# A nanobody against an NTF2 family protein: substitutions in the three binding loops

A glutamate with an alanine on one side and a leucine on the other is the most distinctive feature of this site: a negative charge set close to greasy surface. The target is a Nuclear transport factor 2 family protein from Erythrobacteraceae, and the sequence used may be one domain of it. The binder is a nanobody, whose three variable loops (CDR1, CDR2 and CDR3) do most of the talking to a target.

Target sequence: MFSWLTKSRLQTARAFVEAMNGRDFAQIKNYLADDVRFIDSSGRELQSADKCLELFHRLLATAPDLQIEIGAIAERGNDILISGRSKTSTAELRGASQWRAKVEGGKIIEWQMYSNRLTPSLILLLMKDES

Starting nanobody sequence: EVQLVESGGGLVQPGGSLRLSCVGSGRIRGILRNGWYRQAPGQEPEFLARIWRPGITVYADSVKGRFTISRDLAKSTVYLQMDYLKPEDTAVYYCNAVIYGEPEPAWGQGTQVTVSS

Predicted complex (target, then binder):
Amino acid sequence: MFSWLTKSRLQTARAFVEAMNGRDFAQIKNYLADDVRFIDSSGRELQSADKCLELFHRLLATAPDLQIEIGAIAERGNDILISGRSKTSTAELRGASQWRAKVEGGKIIEWQMYSNRLTPSLILLLMKDES
Amino acid sequence: EVQLVESGGGLVQPGGSLRLSCVGSGRIRGILRNGWYRQAPGQEPEFLARIWRPGITVYADSVKGRFTISRDLAKSTVYLQMDYLKPEDTAVYYCNAVIYGEPEPAWGQGTQVTVSS
């Protein structure tokens, strides 16, 4: 019976960002809990790994040069706080950003974006179908 | 499979207006965004305008207030209204569509706009 620790919560959140930057969707999926909550900068939510993966596929398709540059990452209570920059030629997705993650059992159970820009909601931009 | 065809370019005097059209055909499903770009010979393409959804548009600073992007989904057409044209606006204008599930954006062939007195 193994009794040692798995990857730390901070390391899990960092690895998730690195998987996004590498477009490694197998690893992105591996780091998401089945019932993960994604909360965008406007407070809109998606639930489930499948919906989050769809959002991330759409995001990276429309901004293929998007890279998340971590400036600081710290654990505060049960949260992992990340500050950094989103780099891309798509201006409305670019700039200083903050994220909050909750990690349990090596998986992201909650991921929240913050932005102090007047950017539209990612969920609104990417997940609403035109009719 | 998806084809885009620009039209509406031409010769216009400074201060004039043109309306460009970009008509799409083929299997047009899951369009994430449309955009307009321009390119002078030997230069990199310059972003001009992008439309994500009706009412959600973004413009380059160089054209903000003068150019307007819009879309008519029933006609599968994206427009660029260009007002107060300047000689610096002379270029080939291209439209594109980023389509979910496609490896690359679809691009039109380009239409020439020449602003000269």

Both chains are numbered sequentially from their first residue. The glutamate is target Glu92, between Ala91 and Leu93. Nearby lie target Leu124, Leu125 and Leu126, the charged residues Lys128, Asp129 and Glu130, and a helical stretch containing Glu54, His57, Arg58, Ala61 and Thr62.

Structures and outcomes alike were computed; nothing here has been tested at the bench. For the starting nanobody, the model gave no settled placement on the target, so its contacts could not be read. Each design below was compared with the template, meaning the best design up to that point.

## Arg33 to Pro

For the binder in complex with the target, the Arg33 to Pro variant was predicted to be an affinity-reducing change, and the template stayed as it was. Residue 33 sits in CDR1. The substitution swapped a long, positively charged side chain for a compact, rigid one. Neither version had a dependable placement on the target, so the contacts do not explain the drop.

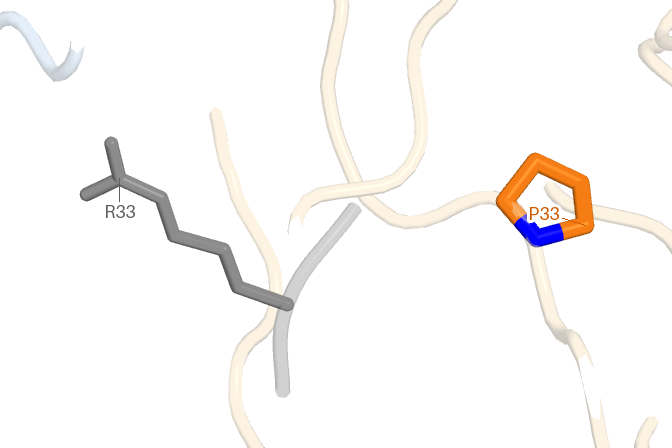
Close-up of Arg33 to Pro in the binder, with the old side chain in gray and the new one in orange; no target residue, which would be blue, is close enough to be drawn. Throughout, dashed lines are the polar contacts of just the one model drawn; the text follows the consensus of the predictions, so the two can differ.

## Arg53 to Phe

All told, the Arg53 to Phe variant was predicted to bind the target more weakly, so the template was kept. This CDR2 position exchanged a positive charge for a flat, uncharged aromatic ring. Again the model could not settle either version on the target. The loss of charge is a real chemical difference, but no contact was available to show whether it mattered.

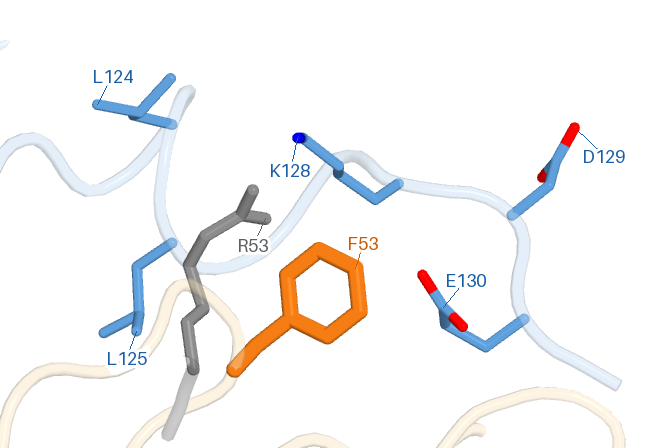
Close-up of Arg53 to Phe in the binder, with target residues Leu124, Leu125, Lys128, Asp129 and Glu130.

## Trp52 to His

The Trp52 to His variant of the binder was predicted to lose affinity, and it was not carried forward. Trp52, also in CDR2, is the largest side chain a protein can offer and mostly hydrophobic; histidine is smaller and more polar. With no reliable placement before or after, the reason for the decline stayed open.

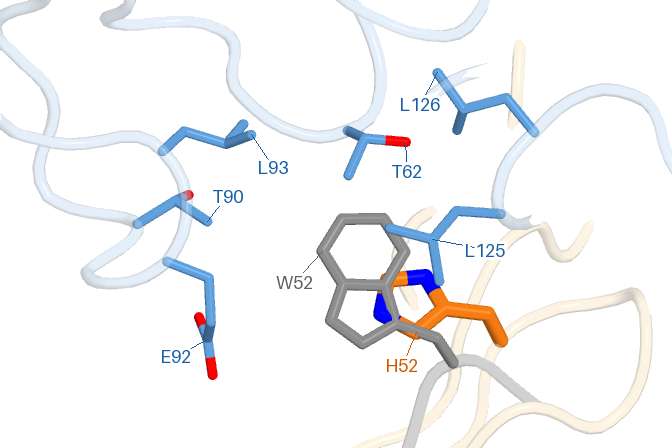
Close-up of Trp52 to His in the binder, with target residues Thr62, Thr90, Glu92, Leu93, Leu125 and Leu126.

## Leu32 to Ala, Val58 to Tyr and Tyr100 to Ile

With these three substitutions introduced together, the predicted verdict for binding was impairment, and the template did not change. They fell in CDR1, CDR2 and CDR3 respectively. Leu32 was cut back to a small side chain, Val58 grew into a polar aromatic, and Tyr100 lost its ring and hydroxyl. No contacts could be read for either version, and the design cannot say which substitution did the harm.

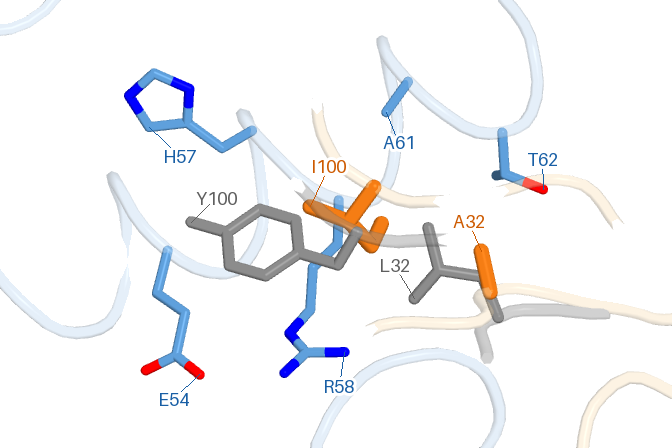
Close-up of Tyr100 to Ile and Leu32 to Ala in the binder, with target residues Glu54, His57, Arg58, Ala61 and Thr62.

## Leu32 to Ala and Tyr100 to Gly

For the binder in complex with the target, this pair was predicted to be an affinity-reducing change, so the template stayed in place. Val58 was left alone this time, while Tyr100 in CDR3 was stripped to glycine, which has no side chain. Both substitutions removed bulk from the binding loops. The model still gave no trustworthy placement, so the contacts offer no explanation, and the two effects remain tangled.

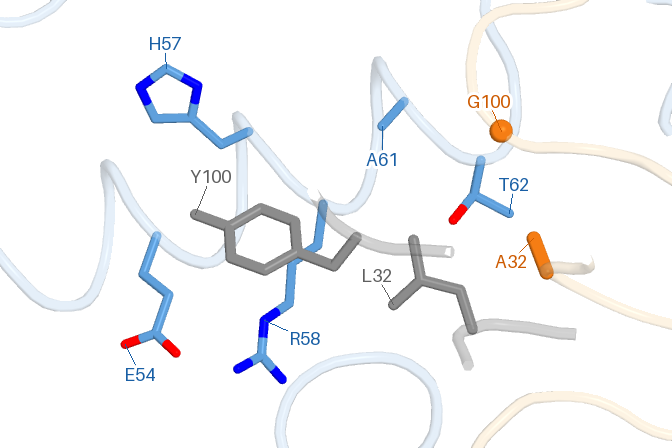
Close-up of Leu32 to Ala and Tyr100 to Gly in the binder, with target residues Glu54, His57, Arg58, Ala61 and Thr62.

## Arg33 to Leu and Pro54 to Ser

All told, the variant with Arg33 to Leu and Pro54 to Ser was predicted to bind the target far more strongly, and it became the new template. The model now placed the binder on the target with readable contacts. In CDR1, Leu33 rested against target Thr62. In CDR2, Ser54 made only loose contact with target Leu124, Leu125, Lys128, Asp129 and Glu130. Replacing a charged side chain with a hydrophobic one may have suited the area around Thr62, but the two substitutions arrived together and the credit cannot be divided.

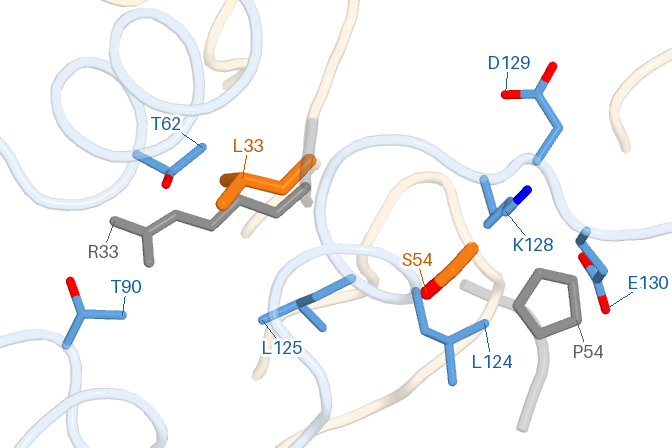
Close-up of Arg33 to Leu and Pro54 to Ser in the binder, with target residues Thr62, Thr90, Leu124, Leu125, Lys128, Asp129 and Glu130.

## Val98 to Ala

The Val98 to Ala variant of the binder was predicted to gain affinity, and it became the template. In CDR3, Val98 had touched target Ala61 and Thr62; the smaller alanine kept only Thr62. Elsewhere, binder Trp52 picked up a contact with target Leu93. A plausible reading is that the smaller side chain eased the fit, worth more than the contact it gave up.

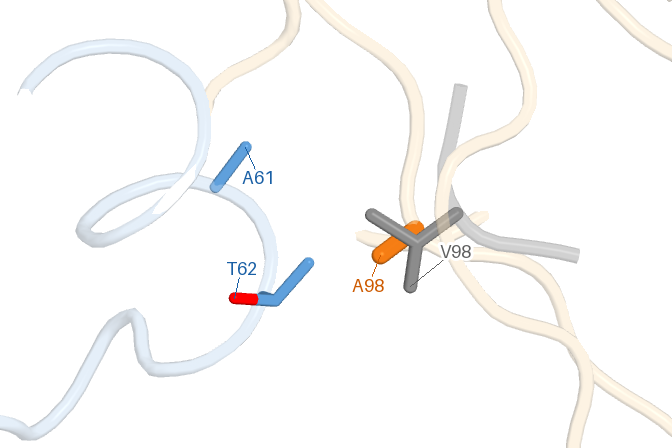
Close-up of Val98 to Ala in the binder, with target residues Ala61 and Thr62.

## Ala98 to Trp

With Ala98 to Trp introduced, the predicted verdict for binding was severe impairment, and the template kept its alanine. Trp98 held the contact with target Thr62 and even added one with target Pro64. More contact did not mean better predicted binding here. The likeliest reason is size: tryptophan is probably too bulky for this spot.

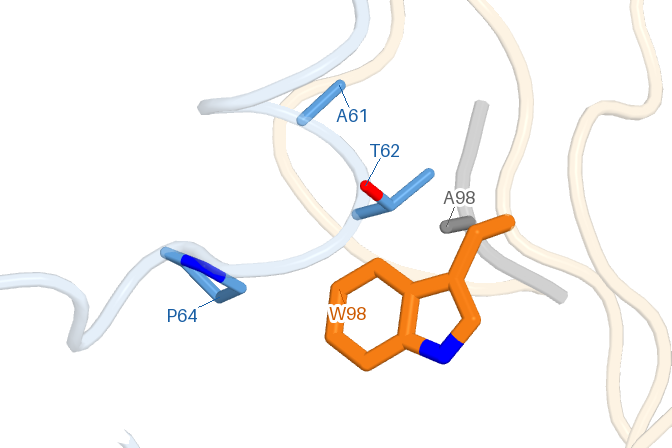
Close-up of Ala98 to Trp in the binder, with target residues Ala61, Thr62 and Pro64.

## Glu102 to Asp

For the binder in complex with the target, the Glu102 to Asp variant was predicted to be an affinity-neutral change, and the template was retained. Both side chains are negatively charged, and aspartate is just slightly shorter. In CDR3, each made no more than a glancing contact with target Ala61. With the charge preserved and so little at stake in contact, a flat result is unsurprising.

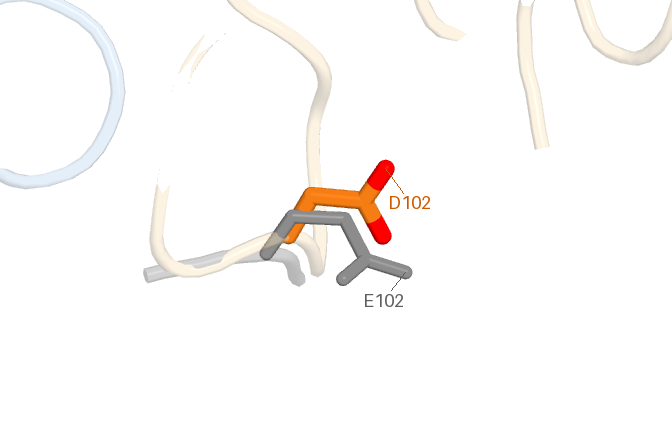
Close-up of Glu102 to Asp in the binder; no target residue is close enough to be drawn.

## Leu32 to Tyr and Arg50 to Tyr

All told, the variant with Leu32 to Tyr and Arg50 to Tyr was predicted to bind the target much more weakly, so the template was unchanged. In the template, Leu32 of CDR1 lay against target Arg58 and Thr62. Arg50 of CDR2 touched target Thr90 and Glu92 and formed a salt bridge with Glu92. With both tyrosines in place, the model no longer found a stable placement. Tyrosine cannot supply the positive charge of arginine, which may have contributed, but this design does not separate the two positions.

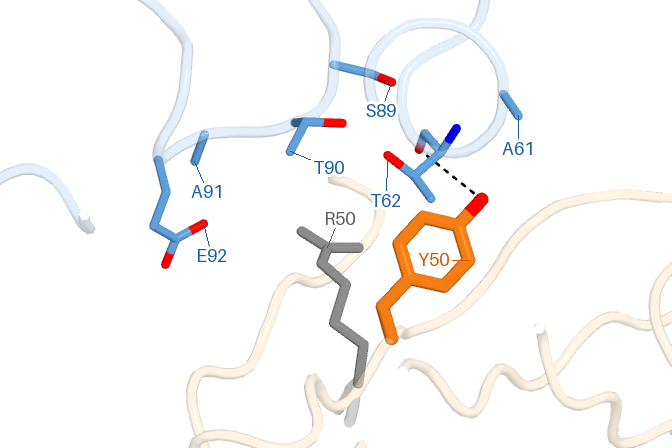
Close-up of Arg50 to Tyr in the binder, with target residues Ala61, Thr62, Ser89, Thr90, Ala91 and Glu92.

## Leu32 to Arg

The Leu32 to Arg variant of the binder was predicted to lose a great deal of affinity, and it was left behind. The hydrophobic leucine had sat against target Arg58 and Thr62; with arginine there, the predicted placement fell apart. Bringing a second positive charge towards target Arg58 probably caused repulsion.

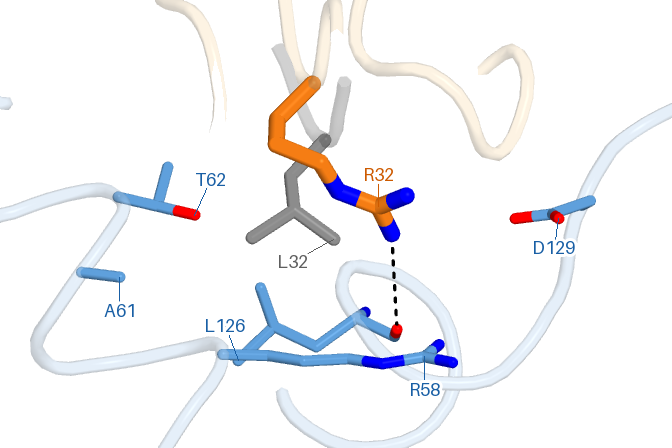
Close-up of Leu32 to Arg in the binder, with target residues Arg58, Ala61, Thr62, Leu126 and Asp129.

## Ser54 to Pro, Val58 to Pro and Ala98 to Pro

With these three prolines introduced together, the predicted verdict for binding was severe impairment, and the template stood. Before the change, Ser54 touched target Leu125, Val58 touched target Glu92, and Ala98 touched target Thr62. Afterwards the model gave no firm placement, so none of these contacts could be counted on. Proline stiffens a loop, which may have hurt somewhere, but three positions changed at once and the fault could lie with any of them or with the combination.

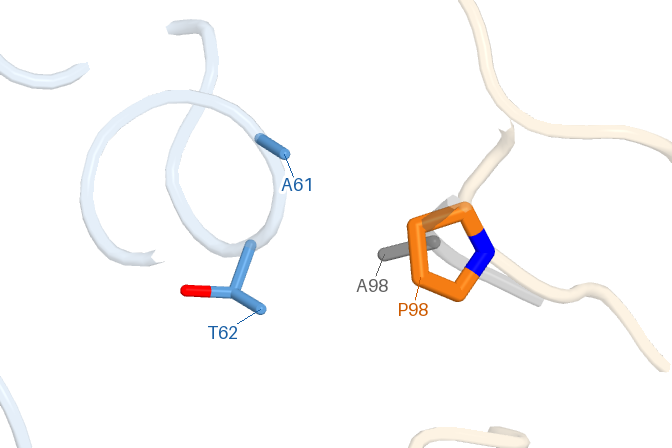
Close-up of Ala98 to Pro in the binder, laid onto the earlier design's pose, with target residues Ala61 and Thr62.

## Val58 to Pro

For the binder in complex with the target, the Val58 to Pro variant was predicted to be an affinity-enhancing change, and it became the template. Pro58 in CDR2 touched target Glu92, just as Val58 had. The contacts therefore do not account for the gain. The result does suggest that proline at 58, taken by itself, was not what sank the preceding three-proline design.

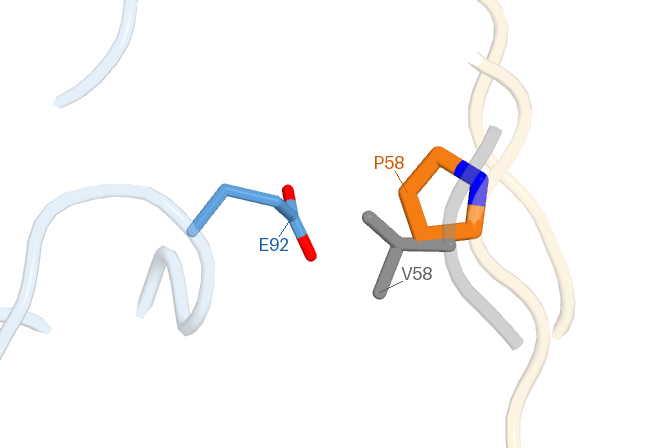
Close-up of Val58 to Pro in the binder, with target residue Glu92.

## Thr57 to Ile, Gly101 to Leu and Pro105 to Leu

All told, the variant with Thr57 to Ile, Gly101 to Leu and Pro105 to Leu was predicted to bind the target more strongly, and it was adopted as the template. In CDR3, Leu101 gained a contact with target His57 where glycine had none, and Leu105 sat firmly against target Pro64 where proline had only grazed it. Ile57 in CDR2 had no lasting contact, like the threonine before it. Ser54, itself unchanged, gained a side-chain hydrogen bond to the backbone of target Leu125 and a contact with target Lys128. Added hydrophobic surface in CDR3 may have helped, though the substitutions were not tested apart.

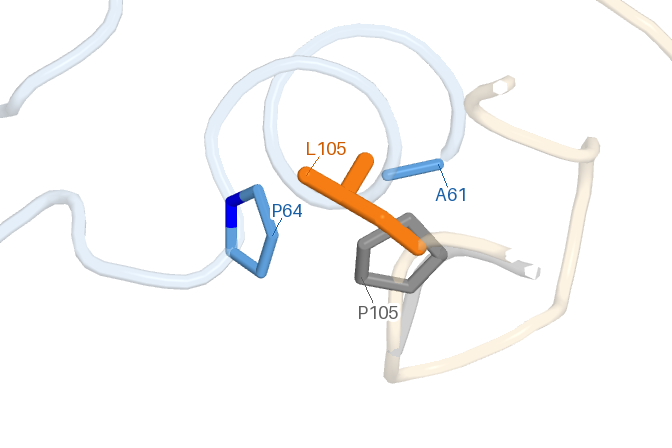
Close-up of Pro105 to Leu in the binder, with target residues Ala61 and Pro64.

## Gly30 to Asp

The Gly30 to Asp variant of the binder was predicted to keep its affinity, and the template stayed the same. Residue 30, in CDR1, had no lasting contact with the target either as glycine or as aspartate. A new negative charge probably counted for little because it met nothing on the target.

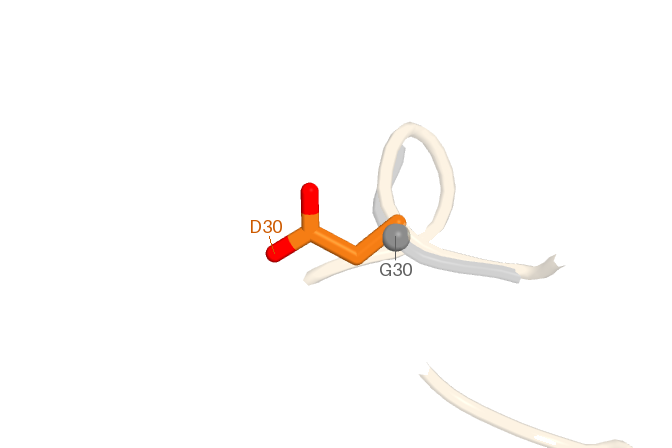
Close-up of Gly30 to Asp in the binder; no target residue is close enough to be drawn.

## Leu33 to Ser, Trp52 to Tyr and Leu101 to Ser

With these three substitutions introduced together, the predicted verdict for binding was severe impairment, and the template was kept. Leu33 had touched target Thr62, and Leu101 had touched target His57. Trp52 had covered far more ground: target Thr62, Thr90, Glu92, Leu93, Leu125 and Leu126. The new version had no dependable placement. All three substitutions made the surface more polar, which probably weakened hydrophobic contact, but their shares of the loss are unknown.

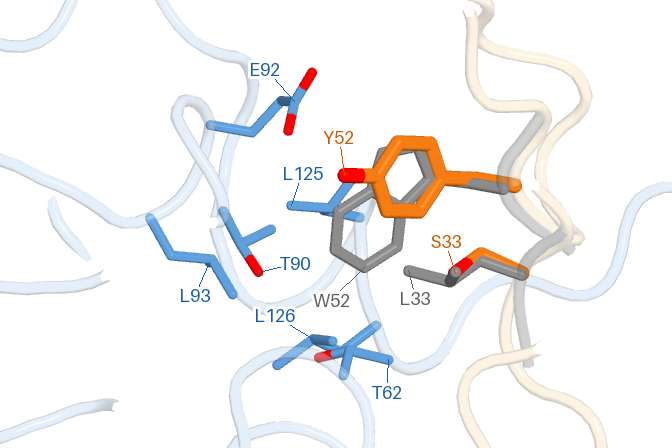
Close-up of Trp52 to Tyr and Leu33 to Ser in the binder, laid onto the earlier design's pose, with target residues Thr62, Thr90, Glu92, Leu93, Leu125 and Leu126.

## Arg50 to Tyr

For the binder in complex with the target, the Arg50 to Tyr variant was predicted to be a strongly affinity-reducing change, and the template held. Arg50 had formed a salt bridge with target Glu92; with tyrosine, the model lost its hold on the placement. The natural inference is that Glu92 was left without its positively charged partner. Here the substitution stood alone, so this loss, unlike that of the earlier double-tyrosine design, can be assigned to position 50.

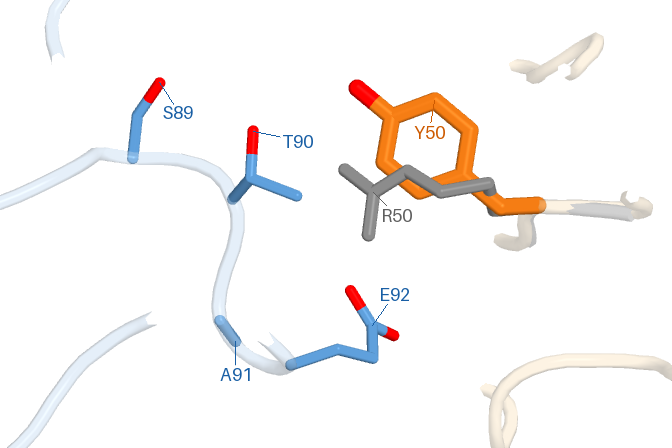
Close-up of Arg50 to Tyr in the binder, laid onto the earlier design's pose, with target residues Ser89, Thr90, Ala91 and Glu92.

## Leu101 to Met

All told, the Leu101 to Met variant was predicted to bind the target no differently, and the template was not replaced. Methionine kept the contact with target His57, while Ser54 lost its contact with target Lys128. Leucine and methionine are both hydrophobic and similar in size, which probably explains the even result.

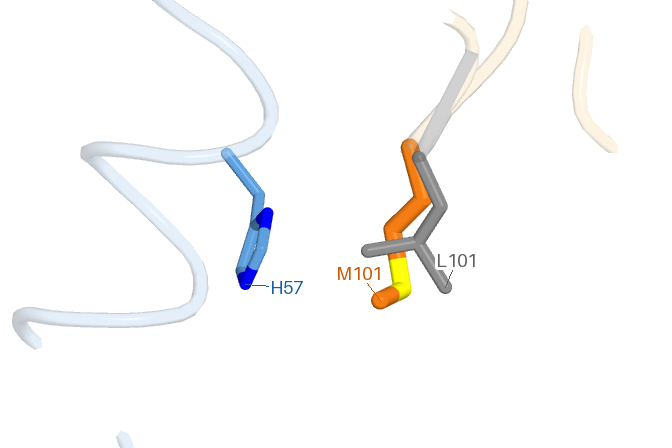
Close-up of Leu101 to Met in the binder, with target residue His57.

## The overall best design

The best design was the template set by Thr57 to Ile, Gly101 to Leu and Pro105 to Leu. It also carried Arg33 to Leu, Pro54 to Ser, Val58 to Pro and Val98 to Ala, and was predicted to bind far better than the starting nanobody.

Final nanobody sequence: EVQLVESGGGLVQPGGSLRLSCVGSGRIRGILLNGWYRQAPGQEPEFLARIWRSGIIPYADSVKGRFTISRDLAKSTVYLQMDYLKPEDTAVYYCNAAIYLEPELAWGQGTQVTVSS

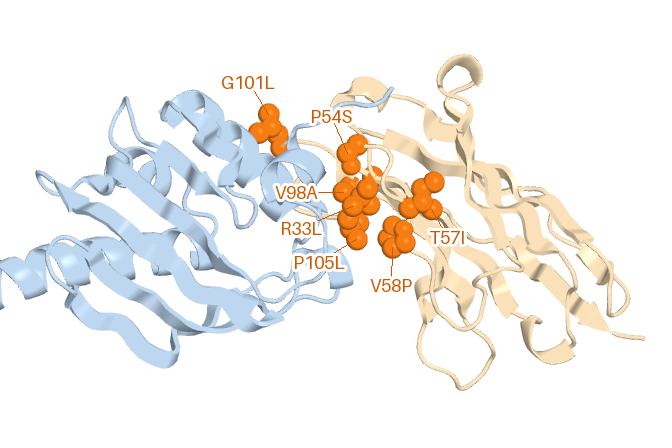
The whole final complex, with the target in pale blue, the binder in pale orange, and the side chains that differ from the start shown as orange spheres.

## What this target wants from a binder

The predictions favor a positive charge at binder position 50, facing target Glu92; replacing Arg50 with tyrosine was costly even on its own. Beside it, they favor a large aromatic at 52. Trp52 spans target Thr62 to Leu126, and histidine there was predicted to be worse, although tyrosine was tried only in company.

Position 32 favors a hydrophobic side chain against target Arg58 and Thr62, and a positive charge there is best avoided. Leucine at 33 also fits beside Thr62, with less certainty, since its arrival and its removal both came with other substitutions. Position 98 favors something small: alanine was predicted to beat valine, and tryptophan was far worse.

At 101, leucine and methionine looked interchangeable against target His57. Leucine at 105, against target Pro64, and serine at 54, near target Leu125 and Lys128, belong to favorable combinations but were never isolated. Proline at 58 was favored on its own, for reasons the contacts do not show.

Arg53 reaches target Asp129 and Glu130 despite lying close to the like-charged Arg58, and phenylalanine there was predicted to be worse. Tyr100 touches target Glu54, His57 and Arg58, but was only ever changed together with Leu32, so its own worth is unsettled. Positions 30 and 102 tolerated the single changes tried, and seem poor places to look for large gains.